Designing an antibody Fv against HypA

The target, hydrogenase maturation factor HypA: MHELPVVLDIIRVMDEEAEKNKIKKINKISLVIGELSSIIDESVQMYFEVAAKGHPCEGADLVFEHRPAMLRCQSCGKKFPHTRDFQCPDCGGDSILIKGTGREFYILSFDGQ

The starting Fv: VH: EVQLVESGAEVKKPGSSVKVSCKASGYTSDVYIDHWVRQAPGQGLEWMGGILPPLDDTYYAQKFQGRVTITADESTSTAYMELSSLRSEDTAVYYCARMRFPPAFVIGVWGQGTTVTVSS VL: QSALTQPASVSGSLGQSVTISCTGTSSDFERLFYVSWYQQHPGKAPNLMIYEDKRASGVSNRFSGSKSGNTASLTISGLQAEDEADYYCSSLTLSDIYVFGGGTKLTVL

In silico complex, binder last:
């Protein structure tokens, strides 16, 4: 997965929010990245520094919040962070991935003036 | 605004290589992606790849991976596309095209096209 | 095989409206970014008409674009003879940086 299209979409969203809220400069953007997304923080940072030039979010601090994929035990129903063997820590039963977890990518919040 | 001027038409034999140049003139921001797009006779537009010169970062369509090399020389404002191991089905018009940002992430400027004919 | 699907041809009479569709792959990983529309007359380079829902500079207000989910649409109202051309959609995608649709030939009757 290429980080460039993701970065361009972040800048587009920030342009829209800055216009909507009459913000001239965005100072900070907080991002949620699921562990299954294959998105690399350093690559996002590198592309953002180049592509954000001339936009309200130019020079903004990027803060990355990583979130694990989550499992649910089929025997006892416990929810826990993904493990390689998919084994429930409480009962040892087989577990399945909770659909939608670990694939997140979105803007959590931003601040500006 | 920016104009893109490509090198002249070429006639090539199968198995050879071609290198097309694309020289930019006029005002340009420091941030752009130069794309290469081809069009075989009677066919649609086909993206081949692109380059982001500030990072020396290149992107290639899977179909052309291993046969295409895209480079840029910022000192001469010129991008290059080299296609190797030419076949008759590579006969096409080859366009360079510039995606600028800011203000929009869109291809707004096209070269005039370079006709490459591959025949024995 | 293109990741963007367009009809091969559409037609309309002078003064009418036509809509050309552009549909991407419906995958959790395939998301269309910055959908654009290009017009190409025979023997000429493509020309940018629409990007997202905005018209390129100098483009008639008869041209409009929209997007819903993985489908983008180009609408041309008040058809004129000069509108007869090939039309291509394009997008940034996560799997390939940039892709074009297969193109649509518009015939003005």
């Amino acid at each position: 997965m290429h980080e460039l299209p993701v970065v361009l979409d972040i800048i587009r969203v920030m342009d829209e929010e800055a216009e909507k809220n009459k913000i001239k400069k965005i100072n900070k953007i907080s991002l949620v990245i699921g562990e299954l997304s294959s998105i690399i923080d350093e690559s996002v940072q590198m592309y953002f520094e180049v592509a954000a030039k001339g936009h309200p979010c130019e020079g903004a601090d990027l803060v990355f919040e990583h979130r694990p994929a989550m499992l649910r035990c089929q025997s006892c129903g416990k929810k826990f962070p993904h493990t390689r063997d998919f084994q429930c820590p409480d009962c040892g039963g087989d577990s399945i991935l909770i659909k939608g977890t670990g694939r997140e990518f979105y803007i959590l919040s931003f601040d500006g003036q | 605004e920016v104009q893109l001027v490509e090198s002249g038409a070429e006639v090539k034999k199968p198995g050879s290589s071609v290198k097309v140049s694309c020289k930019a003139s006029g005002y340009t921001s420091d941030v752009y992606i130069d794309h290469w797009v081809r069009q075989a006779p009677g066919q649609g537009l086909e993206w081949m790849g692109g380059i982001l010169p500030p990072l020396d970062d290149t992107y290639y369509a899977q179909k052309f991976q291993g046969r295409v090399t895209i480079t840029a020389d910022e000192s001469t404002s010129t991008a290059y596309m080299e296609l190797s191991s030419l076949r008759s089905e590579d006969t096409a018009v080859y366009y360079c095209a510039r995606m600028r940002f800011p203000p929009a992430f869109v291809i707004g400027v096209w070269g005039q096209g370079t006709t490459v004919t591959v025949s024995s | 095989q293109s990741a963007l699907t367009q009809p091969a041809s559409v037609s309309g009479s002078l003064g009418q409206s036509v809509t050309i569709s552009c549909t991407g792959t419906s995958s959790d990983f395939e998301r269309l970014f910055y959908v654009s529309w290009y017009q190409q007359h025979p023997g000429k380079a493509p020309n940018l008409m629409i990007y997202e829902d905005k018209r390129a500079s100098g483009v008639s207000n008869r041209f409009s674009g929209s997007k819903s989910g993985n489908t983008a649409s180009l609408t041309i109202s008040g058809l004129q003879a000069e509108d007869e051309a090939d039309y291509y959609c394009s997008s940034l995608t996560l799997s390939d940086i940039y892709v074009f649709g297969g193109g649509t030939k518009l015939t003005v009757l």

The site is largely helical. Its nonpolar surface includes L4, P5, L8, I11, M46, Y47, V50 and A51, alongside charged D9 and R12 and loop residues such as M1, H2, K53 and H55.

Binder residues are marked heavy or light, and unmarked residues are the target's. Numbering runs sequentially along each chain. Each round alters the parent, the best design so far. All structures and outcomes here come from computation, not experiment.

Round 1. Problem: The heavy chain takes L to W at position 55, P to H at 102 and F to L at 105. The leucine touches M46, Y47 and V50, the proline H55, and the phenylalanine L8, I11 and H55. Would swapping the parent for this variant improve our hit? Solution: No, a large predicted setback. No reliable pose emerges, so the responsible change cannot be identified.

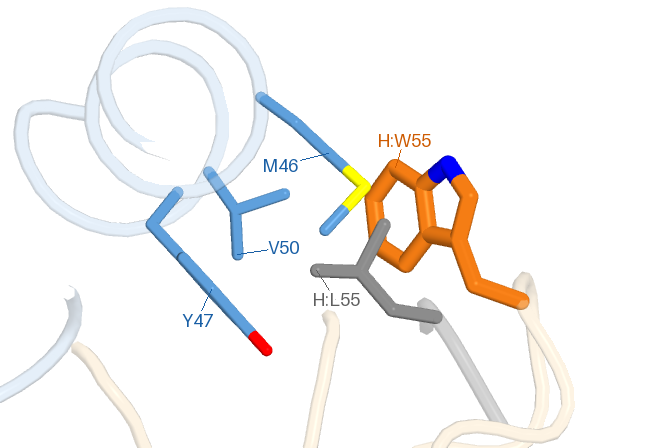
Heavy L to W at position 55 near M46, Y47 and V50, with the old side chain gray, the new one orange and target residues blue. Throughout, dashed lines are the polar contacts of just the one model drawn; the text goes by what most predictions agree on, which may be fewer bonds.

Round 2. Problem: Take heavy I to P at position 33, heavy F to M at 105 and light L to E at 92. The isoleucine grazes L4, the phenylalanine covers L8, I11 and H55, and the leucine grazes L8. Would this make the binder better? Solution: Probably not; it looks far worse. Its placement is uncertain, but proline may distort the backbone, and a charge near nonpolar L8 may be costly.

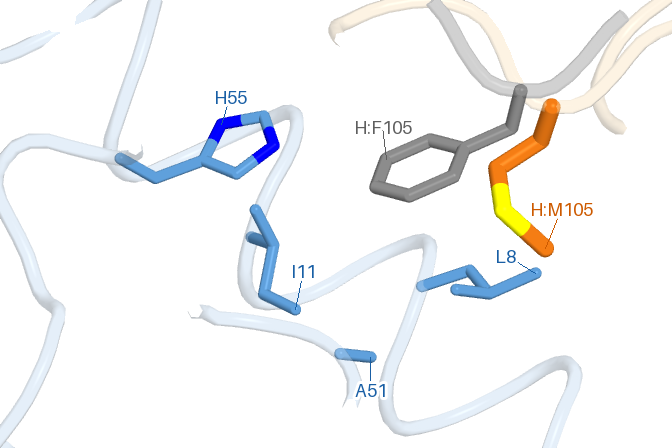
Heavy F to M at position 105, overlaid on the parent's pose, with L8, I11, A51 and H55.

Round 3. Problem: Take heavy L to K at position 52, light F to M at 33 and light L to F at 94. The old residues meet, respectively, Y47; P5 and D9; and M1 and the H2 backbone. May I ask whether this is bad news for binding? Solution: Yes, it is predicted to be very bad news. There is no dependable pose to explain why.

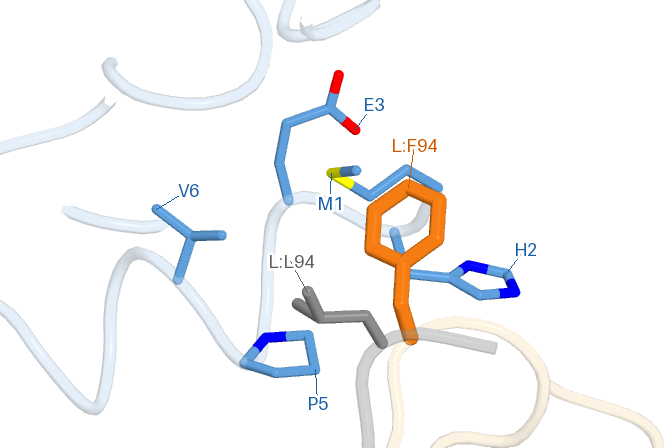
Light L to F at position 94, overlaid on the parent's pose, with M1, H2, P5 and V6.

Round 4. Problem: Light L to G at position 94 replaces a residue that rests against M1 and shares a backbone hydrogen bond with H2. Would this improve our hit? Solution: No, a predicted setback. The new contacts are uncertain, but glycine removes a nonpolar side chain and may loosen the loop.

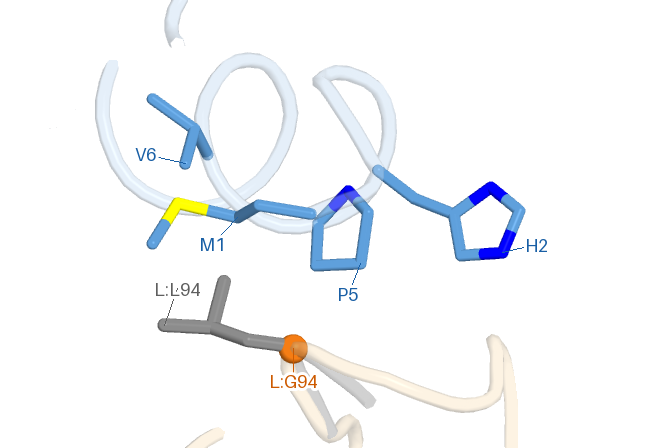
Light L to G at position 94, overlaid on the parent's pose, with M1, H2, P5 and V6.

Round 5. Problem: Take heavy L to K at position 55, light D to Y at 28 and light Y to E at 34. The leucine covers M46, Y47 and V50, the aspartate brushes R103, and the tyrosine meets L8 and R12. Would the binder be better? Solution: Probably not; it looks worse. No clear pose results, though two new charges beside nonpolar surface are plausible culprits.

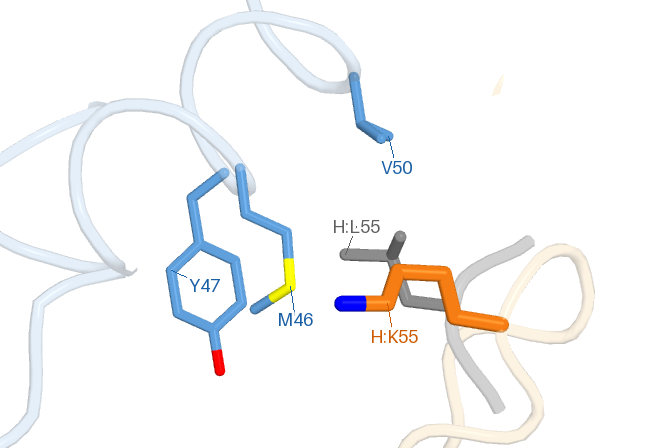
Heavy L to K at position 55, overlaid on the parent's pose, with M46, Y47 and V50.

Round 6. Problem: Take heavy P to W at position 102, heavy P to S at 103 and light F to R at 33. Both prolines touch H55, the second faintly, while the phenylalanine meets P5 and D9. Is this bad news? Solution: Yes, predicted binding is far worse. The pose is unresolved, but losing both prolines may make CDR-H3 too flexible.

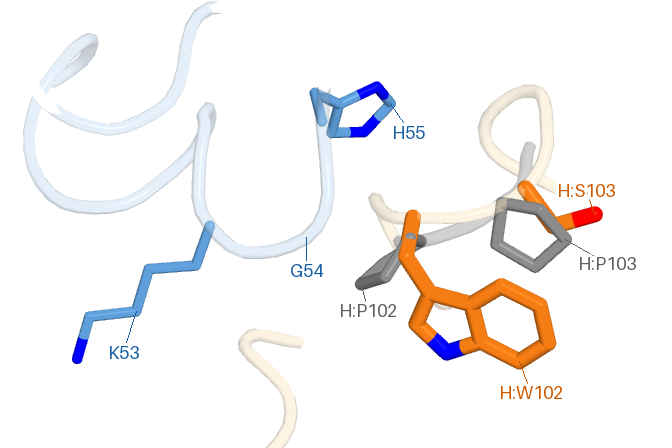
Heavy P to W at position 102 and P to S at 103, with K53, G54 and H55.

Round 7. Problem: Take heavy G to D at position 108, light L to I at 92 and light S to D at 95. The glycine has no lasting contact, the leucine grazes L8, and the serine grazes H2. Would this variant improve our hit? Solution: No, it is computed to be a lateral change. Light I92 meets P5, while neither aspartate engages the target, which may be why they are tolerated.

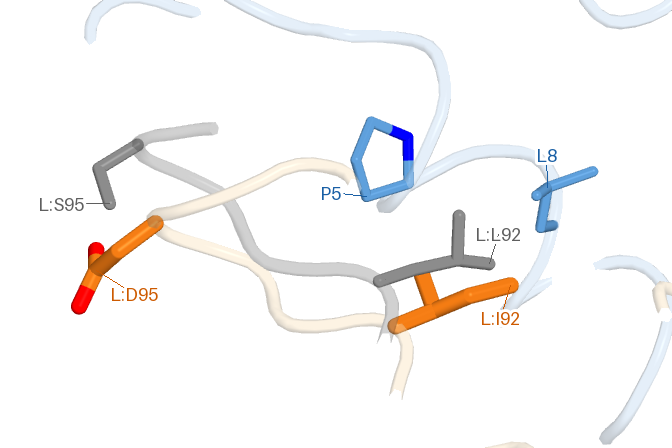
Light L to I at position 92 and S to D at 95, with P5 and L8.

Round 8. Problem: Take heavy L to E at position 52, heavy F to Y at 105 and light L to I at 94. The old residues contact, respectively, Y47; L8, I11 and H55; and M1 and H2. Would this make the binder better? Solution: Probably not; it looks much worse. Without a trustworthy pose, we can only suspect the cost of burying a carboxylate or hydroxyl.

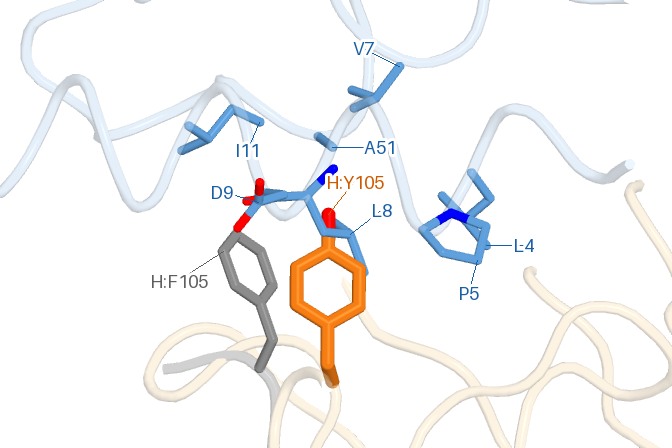
Heavy F to Y at position 105, overlaid on the parent's pose, with target residues including L8, I11 and A51.

Round 9. Problem: The light chain takes F to I at position 29, F to I at 33 and L to F at 94. The first touches M1 and R103, the second P5 and D9, and the third M1 and H2. Is this, if you don't mind my asking, bad news? Solution: No, the prediction is good news, and this becomes the parent. Light F94 keeps the H2 backbone bond and lies against P5 and V6. Light I29 loses steady contact, light I33 retains D9, and light L92 settles against L8. The new aromatic packing may help, but the same change is in round 3, so it cannot take sole credit.

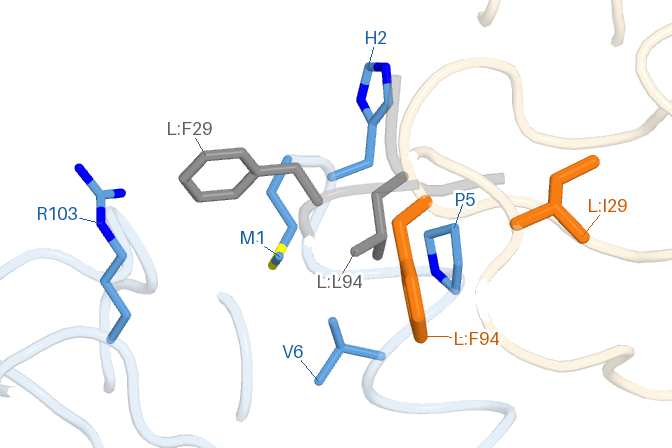
Light L to F at position 94 and F to I at 29, with M1, H2, P5, V6 and R103.

Round 10. Problem: Heavy F to L at position 101 replaces a CDR-H3 ring resting on A51. Would the swap improve our hit? Solution: No, the modelled change is lateral. Leucine keeps the A51 contact and adds a backbone hydrogen bond to H55, suggesting that the ring is dispensable.

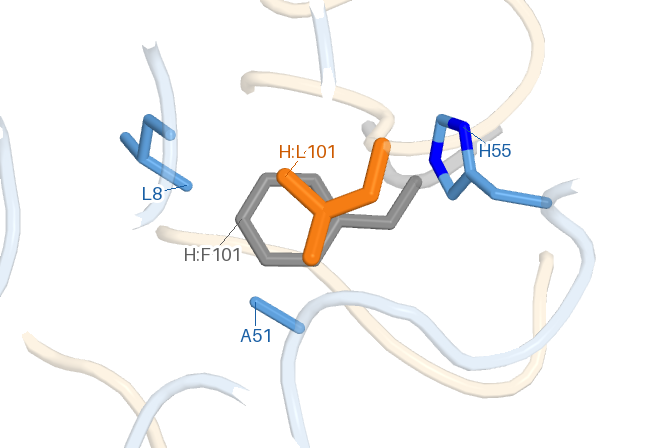
Heavy F to L at position 101, with L8, A51 and H55.

Round 11. Problem: Take heavy L to M at position 52, heavy F to V at 105 and light F to V at 94. The old residues meet, respectively, Y47; L8, I11 and H55; and H2, P5 and V6. Would the binder be better? Solution: Probably not; it looks unchanged. Heavy M52 meets L4, heavy V105 keeps L8, and light V94 touches M1 while still bonding to H2. Staying nonpolar may preserve enough packing.

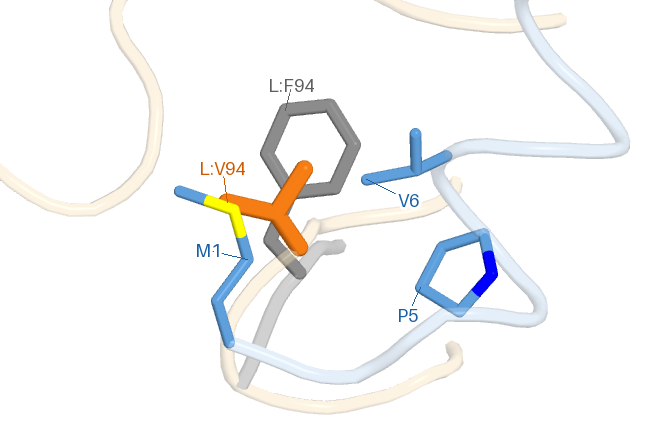
Light F to V at position 94, with M1, P5 and V6.

Round 12. Problem: Heavy P to F at position 102 replaces a CDR-H3 proline that now only brushes H55. Is this bad news for binding? Solution: No, it is very good news, a large predicted gain that gives a new parent. The ring lies against G54 and H55, and heavy F101 gains a backbone hydrogen bond to H55. Fuller coverage of this target loop likely helps. Histidine and tryptophan here accompany other changes in an earlier parent, so their setbacks are not clean comparisons.

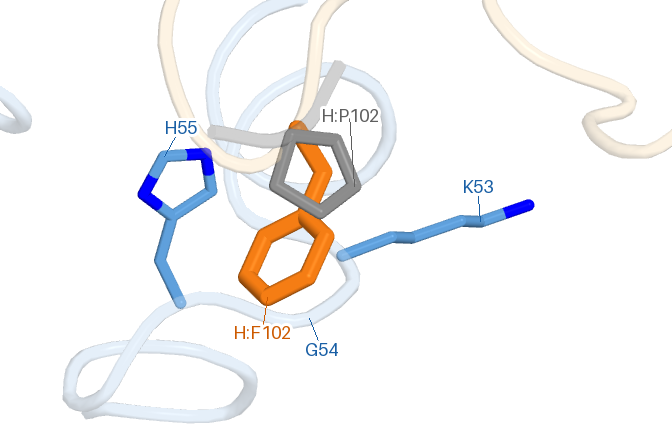
Heavy P to F at position 102, with K53, G54 and H55.

Round 13. Problem: Take heavy Y to I at position 59, heavy P to T at 103 and light L to Y at 92. The tyrosine meets L4, the proline skims D15 and H55, and the leucine meets L8. Would this improve our hit? Solution: No, a lateral change is predicted. Heavy I59 reaches H2 and Y47, and light Y92 keeps L8. Gains at V50 and A51 may offset the H55 contacts that heavy F101 and heavy F102 lose.

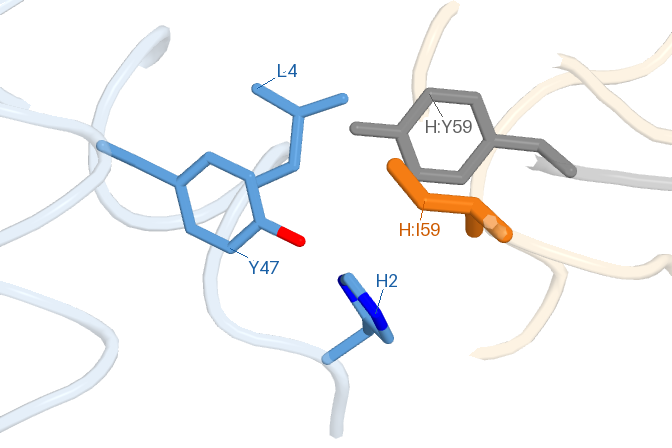
Heavy Y to I at position 59, with H2, L4 and Y47.

Round 14. Problem: The heavy chain takes L to Y at position 52, F to V at 102 and F to S at 105. The first touches Y47, the second G54 and H55, and the third L8, I11 and H55. Would this make the binder better? Solution: Probably not; it looks worse. Heavy Y52 spreads over L4, Y47 and V50, but the valine only skims D15 and H55, and the serine has no lasting contact. Losing both rings likely outweighs the gains.

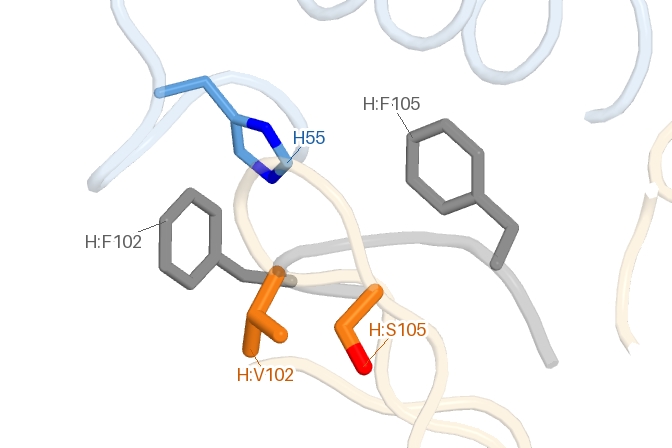
Heavy F to S at position 105 and F to V at 102 near H55, with the parent overlaid on the new pose.

Round 15. Problem: Take heavy V to Q at position 31, heavy L to I at 55 and light R to K at 31. The valine meets V50, the leucine covers M46, Y47 and V50, and the arginine currently lacks a steady partner. Might this be bad news? Solution: No, the prediction is neither good nor bad. Heavy Q31 meets V50 and K53, while heavy I55 loses V50. Light K31 forms a salt bridge with D9 but nears positive R12, so the effects may cancel.

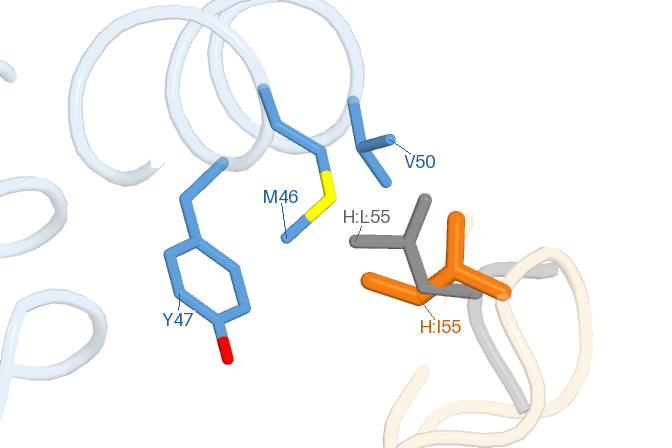
Heavy L to I at position 55, with M46, Y47 and V50.

Round 16. Problem: Take heavy S to D at position 29, heavy P to V at 54 and light I to F at 97. Only the isoleucine has steady contacts, with H2 and P5. Would swapping the parent for this variant improve our hit? Solution: Yes, a predicted improvement, and all three changes are kept. Light F97 spans H2, L4 and P5, and light I33 gains P5. Heavy V54 merely grazes V50 and heavy D29 stays unengaged, so the ring is a plausible, though unisolated, cause.

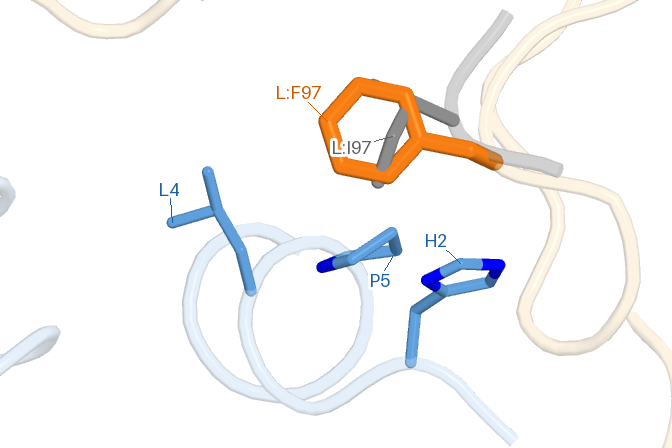
Light I to F at position 97, with H2, L4 and P5.

The best design combines the changes of rounds 9, 12 and 16 and is predicted to bind far better than the start: VH: EVQLVESGAEVKKPGSSVKVSCKASGYTDDVYIDHWVRQAPGQGLEWMGGILPVLDDTYYAQKFQGRVTITADESTSTAYMELSSLRSEDTAVYYCARMRFFPAFVIGVWGQGTTVTVSS VL: QSALTQPASVSGSLGQSVTISCTGTSSDIERLIYVSWYQQHPGKAPNLMIYEDKRASGVSNRFSGSKSGNTASLTISGLQAEDEADYYCSSLTFSDFYVFGGGTKLTVL

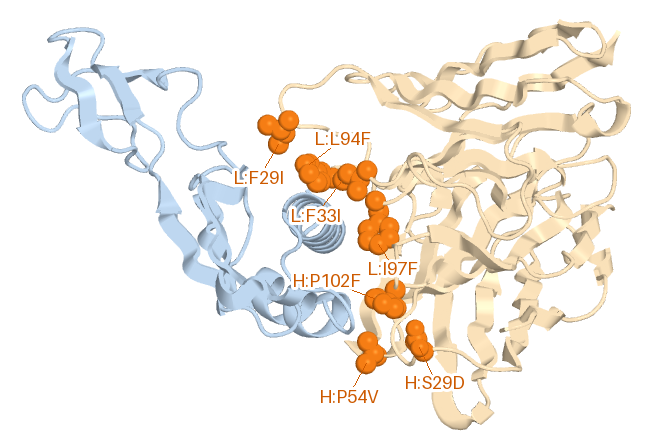
The final complex, with the target pale blue, the binder pale orange and side chains that differ from the start as orange spheres.

The predictions favor broad nonpolar coverage of this site. The clearest preference is phenylalanine at heavy 102, against G54 and H55. Phenylalanines at light 94 and 97 suit the target's N-terminal stretch, though each arrives with other changes. Heavy 101 and 105 cover L8, I11 and A51 between them and can accept smaller nonpolar side chains, while the leucines at heavy 52 and 55 sit against Y47 and its neighbors. Polar contacts complete the modelled interface: heavy D57 hydrogen-bonds to Y47, heavy D30 pairs with K53, and light R31 pairs with D9.

The predictions disfavor glycine at light 94. Less certainly, since the evidence comes from combined changes, they also argue against charges at heavy 52 and 55 or light 33, 34 and 92, and against hydroxyl-bearing side chains at heavy 105.